The target is a MoaD/ThiS family protein from Actinomycetota, possibly a single domain of it.

Target sequence: MRTDRQPTVTVETFPPRKGYPAREVPLREGMTLEDLMEILQLPPDTEAVIVNSVYVRPDYRLKNGDQVRVIPFISGG

Starting nanobody, numbered sequentially along the chain: QVQLQESGGGLVQAGGSLRLSCAASGSISSFLLLGWYRQAPGKQRELVAVIVNGYTEYADSVKGRFTISRDNAKNTVYLQMDSLRPEDTAVYYCNAGSRGYYGTSYWGQGTQVTVSS

This is the structural model for those sequences.
């Protein structure tokens, strides 16, 4: 079985939000988190972006299978 | 600047239990992320357990055996590890993440857990 197809990351809101389904996004060579965020249409109340449940620097190079989560503002804490 | 210090690691037989603690030098009550990661020799660091904005998640390999918790009054995060297996052997790292779009990650220096068969 071939596993060398184009690498992807999963992008989703957390918690899940109507209108922003989880999806796979193809990676180009050397693509960073910042590059990815520039091409996504995010919820306007996005507060944070995390990769594999931790903060990374904006220049973090995304890897096949990374889970990118977009976290909306949650008032009250 | 927040400093994290893990403790509670050690040598334990398979089937045994350990409780890890991660003491923070400042308040953890407002952090978006609190979690535990581990790295075995020659392997990449992997997620064990995390609290993301109040929601807990576990790696599939530890579900039902490990429990993450926090005590805001003591500025401490815990990892209760039960039914330990040799493959749980690793250095365990605490992570905390401040709020922010590209927030700040703080890491501890790690505590060794060794599970003998």
């Amino acid at each position: 079985m071939r596993t060398d197809r184009q690498p992807t990351v999963t992008v989703e809101t957390f918690p899940p939000r109507k209108g922003y389904p989880a999806r796979e996004v193809p990676l180009r060579e050397g693509m960073t988190l910042e590059d990815l965020m520039e091409i996504l249409q995010l919820p306007p109340d996005t507060e944070a972006v995390i990769v594999n449940s931790v903060y990374v620097r904006p220049d973090y190079r995304l890897k096949n299978g990374d889970q990118v989560r977009v976290i909306p503002f949650i008032s009250g804490g | 600047q927040v400093q994290l210090q893990e403790s509670g690691g050690g040598l334990v037989q398979a089937g045994g239990s350990l409780r890890l603690s991660c003491a923070a030098s400042g308040s953890i009550s407002s952090f978006l992320l609190l979690g535990w990661y581990r790295q075995a020799p020659g392997k990449q660091r992997e997620l064990v357990a995390v609290i993301v904005n109040g929601y807990t998640e576990y790696a599939d390999s530890v579900k039902g055996r490990f429990t993450i918790s926090r005590d805001n009054a003591k500025n401490t995060v815990y990892l209760q590890m039960d039914s330990l297996r040799p493959e749980d052997t690793a250095v365990y790292y605490c992570n905390a993440g401040s709020r922010g779009y590209y927030g700040t990650s703080y890491w501890g220096q790690g505590t060794q857990v060794t599970v003998s068969s």

All structures and binding outcomes here are computed predictions, and none comes from an assay.

Introducing Y102H into the binder decreases its predicted affinity for the target. In CDR3, Y102 lies against target L33, M37 and P58, while histidine keeps only P58. Neighbouring Y101 gains target M37 but loses its hold on target V49. The smaller, more polar ring probably covers this hydrophobic patch less well, so the starting design remains the parent.

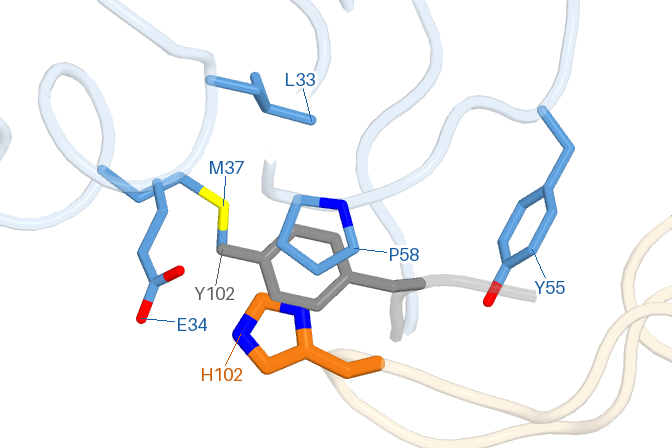
Y102H near target L33, M37 and P58, with the old side chain in gray, the new one in orange and target residues in blue. The close-ups each come from a single predicted structure, whose polar contacts are dashed; the discussion ignores those that don't recur across predictions.

Grafting Y55M onto the parent leaves its predicted grip on the target about the same. This CDR2 position touches target F14 and P15 with either side chain, although binder E57 loses contact with F14 in the mutant. A flexible hydrophobic chain appears able to stand in for the ring. The parent keeps tyrosine.

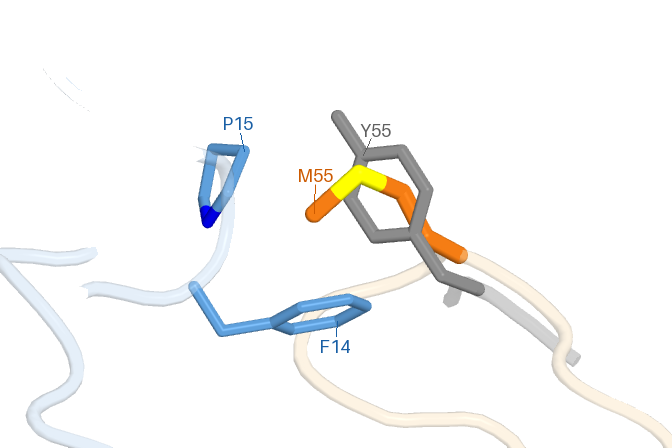
Y55M beside target F14 and P15.

Introduced into the parent, L33Y produces a large loss in predicted binding. Binder L33, in CDR1, nestles among target I50, V54 and Y55. The mutant cannot be placed reliably on the target, so its contacts are unknown, but tyrosine may be too bulky for a site that suits leucine.

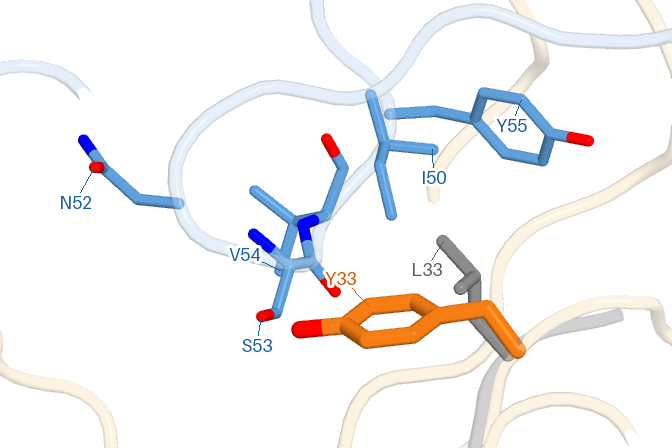
L33Y laid onto the parent's pose, with target I50, V54 and Y55.

The Y101I mutation largely spares predicted affinity. In CDR3, Y101 rests against target T46 and V49, and its backbone hydrogen-bonds to the backbones of target E47 and V49. Isoleucine touches T46 and E47 and keeps the E47 bond, but lets go of V49. An aromatic ring seems dispensable here, though with no clear gain the mutation is not kept.

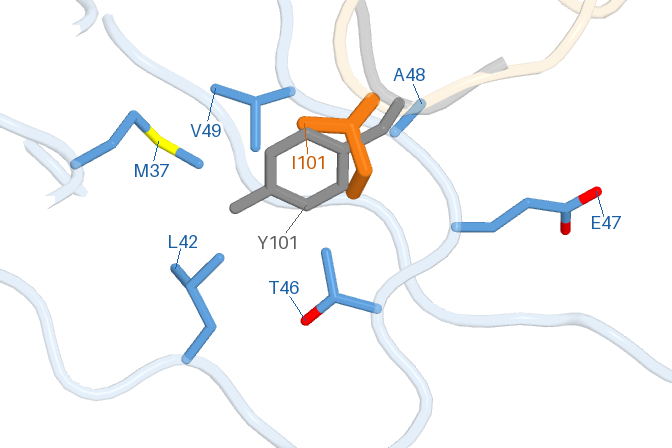
Y101I along target T46, E47 and V49.

Introducing Y101G into the binder lowers its predicted affinity. Glycine retains the backbone bond to target E47 but has no side chain to lay against the target. Since isoleucine is tolerated with that same bond, the loss probably reflects missing hydrophobic bulk or a floppier loop.

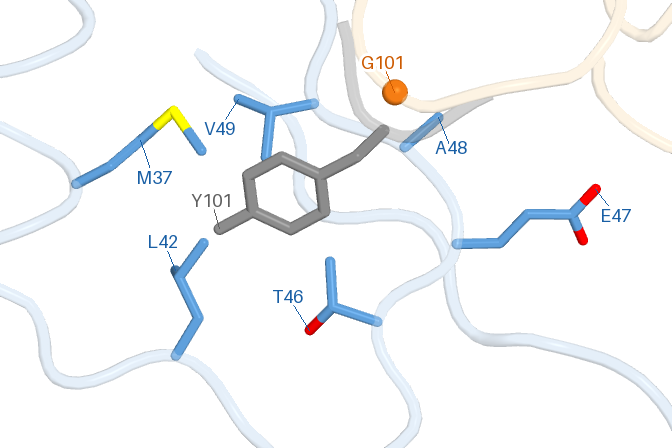
Y101G with target T46, E47 and V49.

Grafting G97R onto the parent greatly loosens its predicted grip. G97, early in CDR3, only grazes target Y55, and the mutant has no dependable modelled position on the target. A long, charged side chain may crowd the interface or distort the loop, so a light contact need not mean spare room.

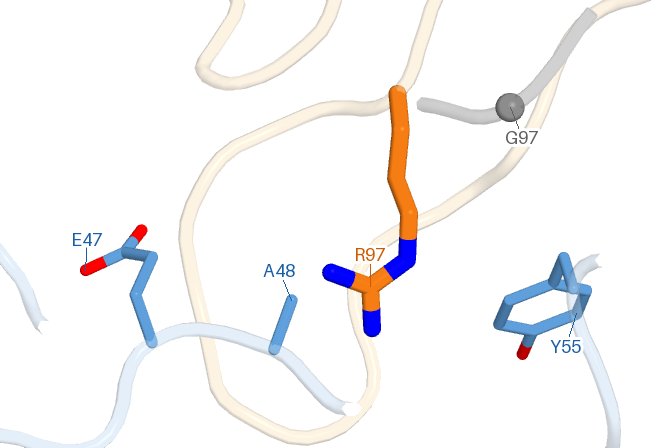
G97R near target E47, A48 and Y55.

Introduced into the parent, G100W produces a steep loss in predicted binding. The backbone of G100, in CDR3, hydrogen-bonds to target Y55. With tryptophan, no trustworthy arrangement of the complex emerges. Glycine plausibly allows a close approach or a turn that a large ring cannot.

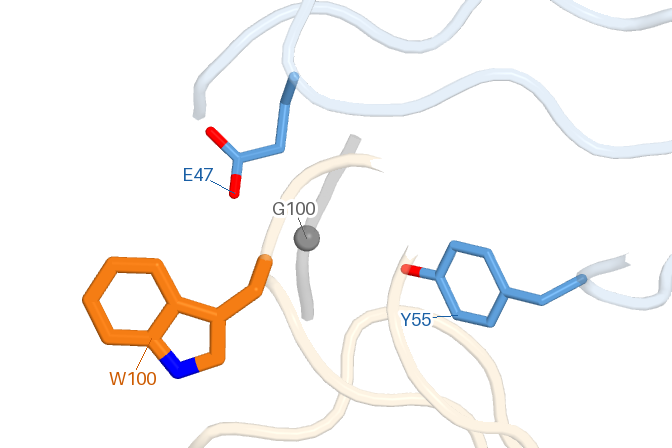
G100W near target E47 and Y55.

The L32W mutation compromises predicted affinity. In CDR1, L32 sits against target Y55 and I71. Tryptophan keeps I71 and reaches target E47, A48, P72 and F73, but leaves Y55. Binder G100 also loses its bond to target Y55, and binder Y101 its side-chain contact with target V49. The wider reach apparently does not repay the disturbance to CDR3.

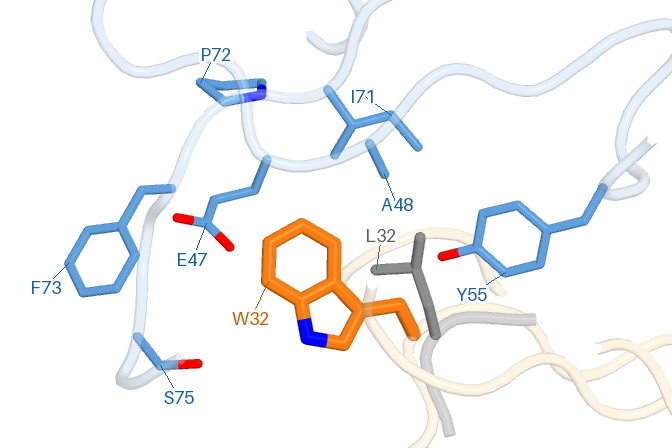
L32W among target E47, A48, Y55, I71, P72 and F73.

Introducing V52I into the binder increases its predicted affinity. This CDR2 residue meets target F14 and I50 both before and after the mutation, so new partners do not explain the gain. Isoleucine keeps valine's branching and adds a carbon, which may fill the same hydrophobic space more snugly. The V52I mutant becomes the parent.

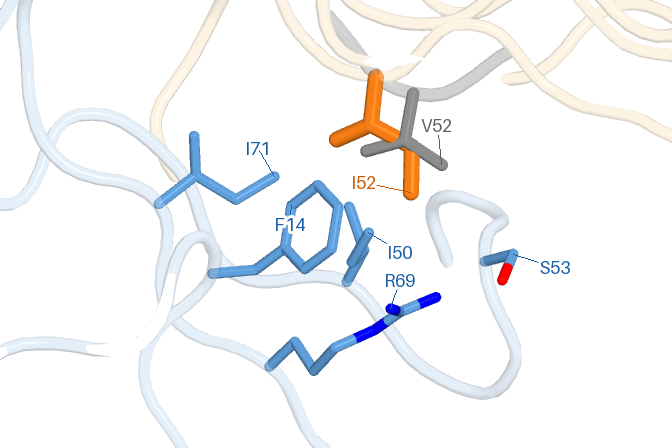
V52I with target F14, I50 and I71.

Grafting Y101D onto the new parent loosens its predicted grip. Aspartate gives up tyrosine's contacts and backbone bonds along target T46, E47 and V49, and merely brushes target Y55. Binder G100 loses its bond to target Y55, and binder Y102 slips off target L33. A short, negative side chain is probably a poor match for nonpolar surface next to the acidic E47, in line with the preference for hydrophobic bulk suggested by isoleucine and glycine.

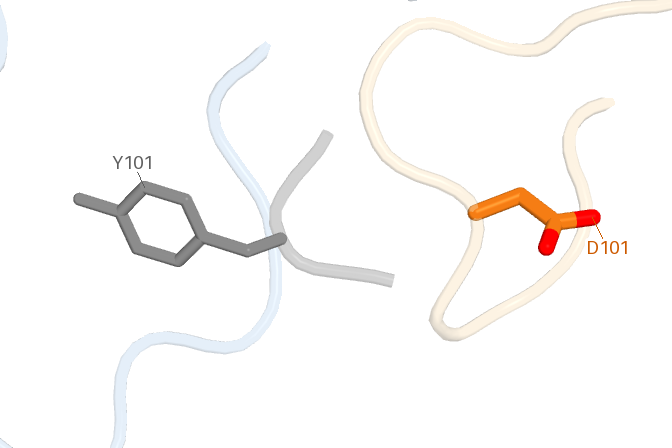
Y101D with the parent laid onto the mutant's pose, where no target residue is close enough to be drawn.

Introduced into the parent, S98A produces a gain in predicted binding. In CDR3, the backbone of S98 hydrogen-bonds to target Y55, whereas alanine makes only glancing contact. The backbone bond between binder Y101 and target E47 also disappears, so the contacts do not account for the improvement. Alanine may simply suit the loop's shape better. The V52I/S98A mutant becomes the parent.

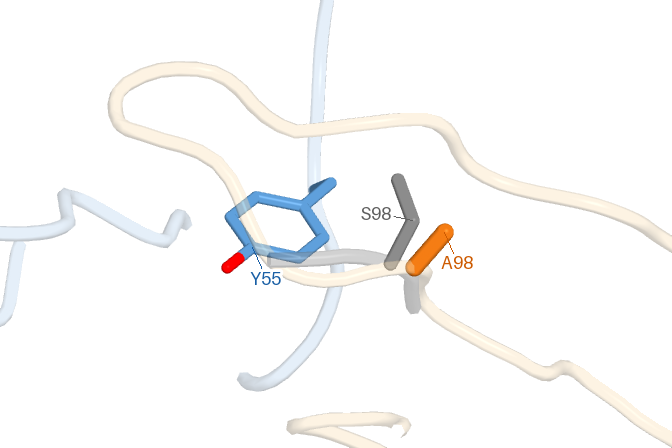
S98A beside target Y55.

The A98P mutation severely compromises predicted affinity. Proline restores the backbone bond to target Y55, and CDR2 gains contacts with target I71, P72 and I74. However, binder L32 and G100 both lose target Y55, and binder L33 loses target I50. Proline's rigid backbone probably reshapes CDR3 and shifts the binder away from these more useful contacts.

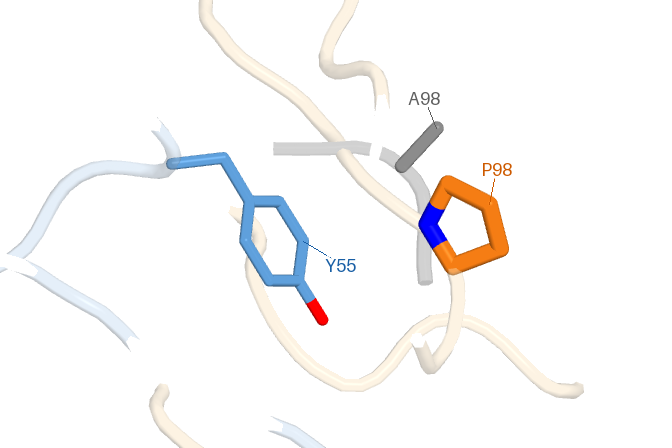
A98P beside target Y55.

Introducing L33K into the binder sharply decreases its predicted affinity. As with tyrosine at this position, the mutant settles into no credible binding mode. Lysine would bring a charge to the largely hydrophobic cluster of target I50, V54 and Y55. Together, the L33 mutants suggest that this site needs a compact, nonpolar side chain.

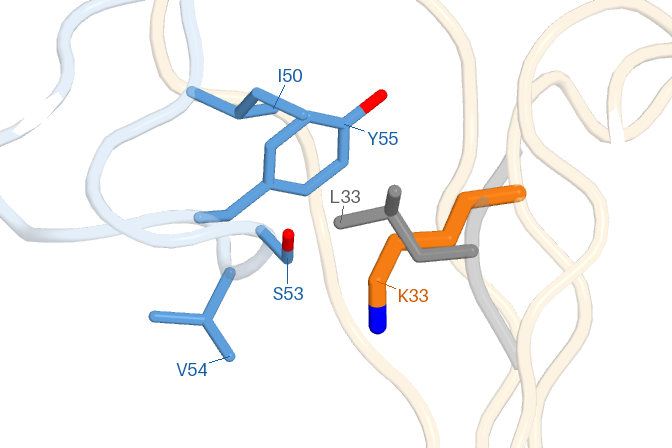
L33K with target I50, V54 and Y55.

Grafting N95Q onto the parent leaves its predicted grip essentially unchanged. At the base of CDR3, the longer glutamine turns a faint contact with target V54 into a full one. Binder A98 gains a backbone bond to target Y55, and binder R99 and Y101 gain a salt bridge and a backbone bond, respectively, with target E47. Binder S105 loses its contact with target Y55. The additions bring no net benefit, and the parent keeps asparagine.

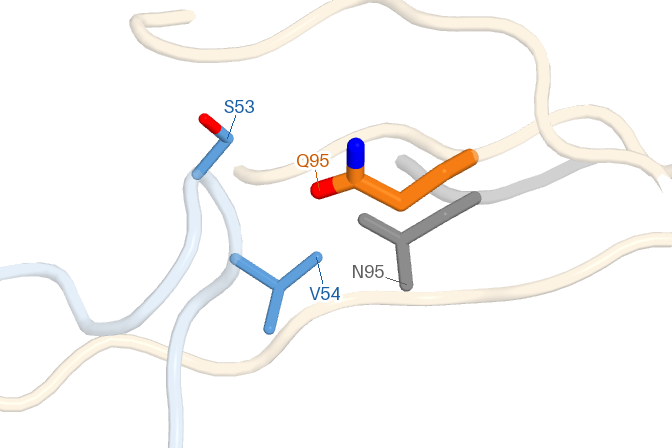
N95Q near target S53 and V54.

Introduced into the parent, L32I produces a large loss in predicted binding. Like tryptophan, isoleucine keeps target I71 and picks up target E47 and A48 while leaving target Y55. Binder G100 again loses its bond to that tyrosine, and binder Y101 and Y102 lose interactions with target V49. Isoleucine is the same size as leucine but branches nearer the backbone, so shape seems to matter here as well as hydrophobicity.

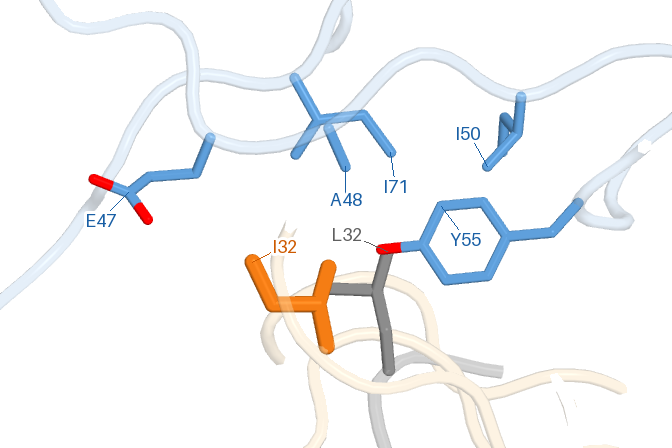
L32I among target E47, A48, Y55 and I71.

The G103A mutation heavily compromises predicted affinity. G103, in CDR3, lies at the fringe of target Y55, and alanine's methyl group makes firmer contact with it. Binder L32 and L33 both lose that tyrosine, however, and binder Y101 loses its backbone bond to target V49. Despite new CDR3 contacts with target M37, E47 and Y55, even a methyl seems enough to displace the CDR1 leucines.

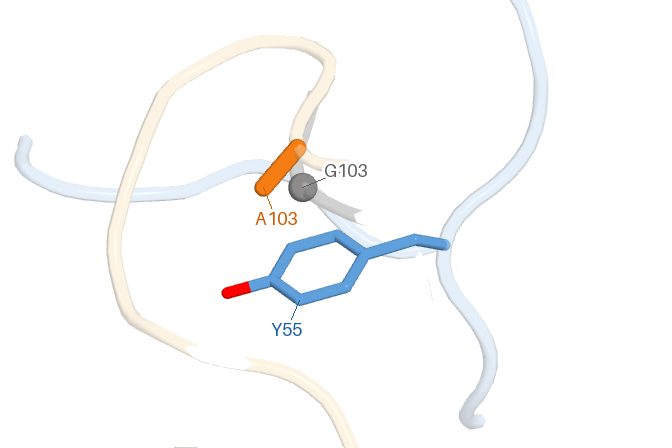
G103A beside target Y55.

The best design overall is V52I/S98A. Its predicted binding is far better than that of the starting nanobody, and its modelled interface carries moderate confidence.

Final sequence: QVQLQESGGGLVQAGGSLRLSCAASGSISSFLLLGWYRQAPGKQRELVAVIINGYTEYADSVKGRFTISRDNAKNTVYLQMDSLRPEDTAVYYCNAGARGYYGTSYWGQGTQVTVSS

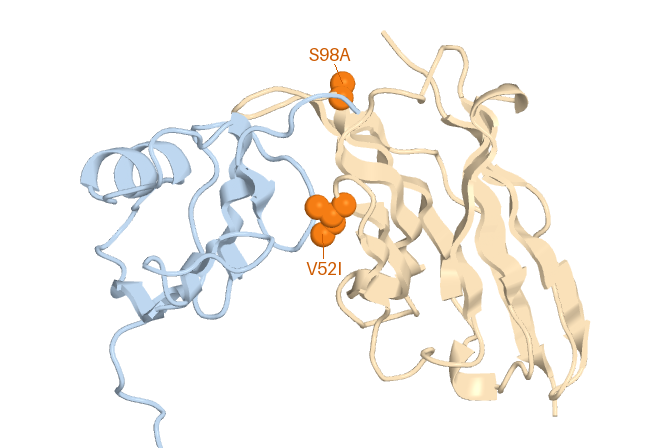
The whole final complex, with the target in pale blue, the binder in pale orange and the V52I and S98A side chains as orange spheres.

The predictions favor a binder that closely surrounds target Y55 and covers the hydrophobic surface around it. Leucine is preferred at binder positions 32 and 33, the first touching target Y55 and I71 and the second target I50, V54 and Y55. In CDR2, isoleucine is favored over valine at 52, against target F14 and I50, while position 55 accepts tyrosine or methionine against target F14 and P15. Framework Y37 and W107 contact target V54, and binder E57 forms a salt bridge with target R69, but these positions are untested.

In CDR3, the predictions favor alanine at 98 and glycine at 97, 100 and 103, with the G100 backbone bonded to target Y55. Position 101 needs a substantial hydrophobic side chain, tyrosine or isoleucine, along the target strand from E47 to V49. Tyrosine is preferred to histidine at 102, over target L33, M37 and P58. The changes to avoid are added bulk at these glycines, proline at 98, a charge or a large ring at 33, a differently shaped side chain at 32, and glycine or aspartate at 101. Extra contacts elsewhere are not expected to make up for pulling the CDR1 leucines or G100 away from target Y55.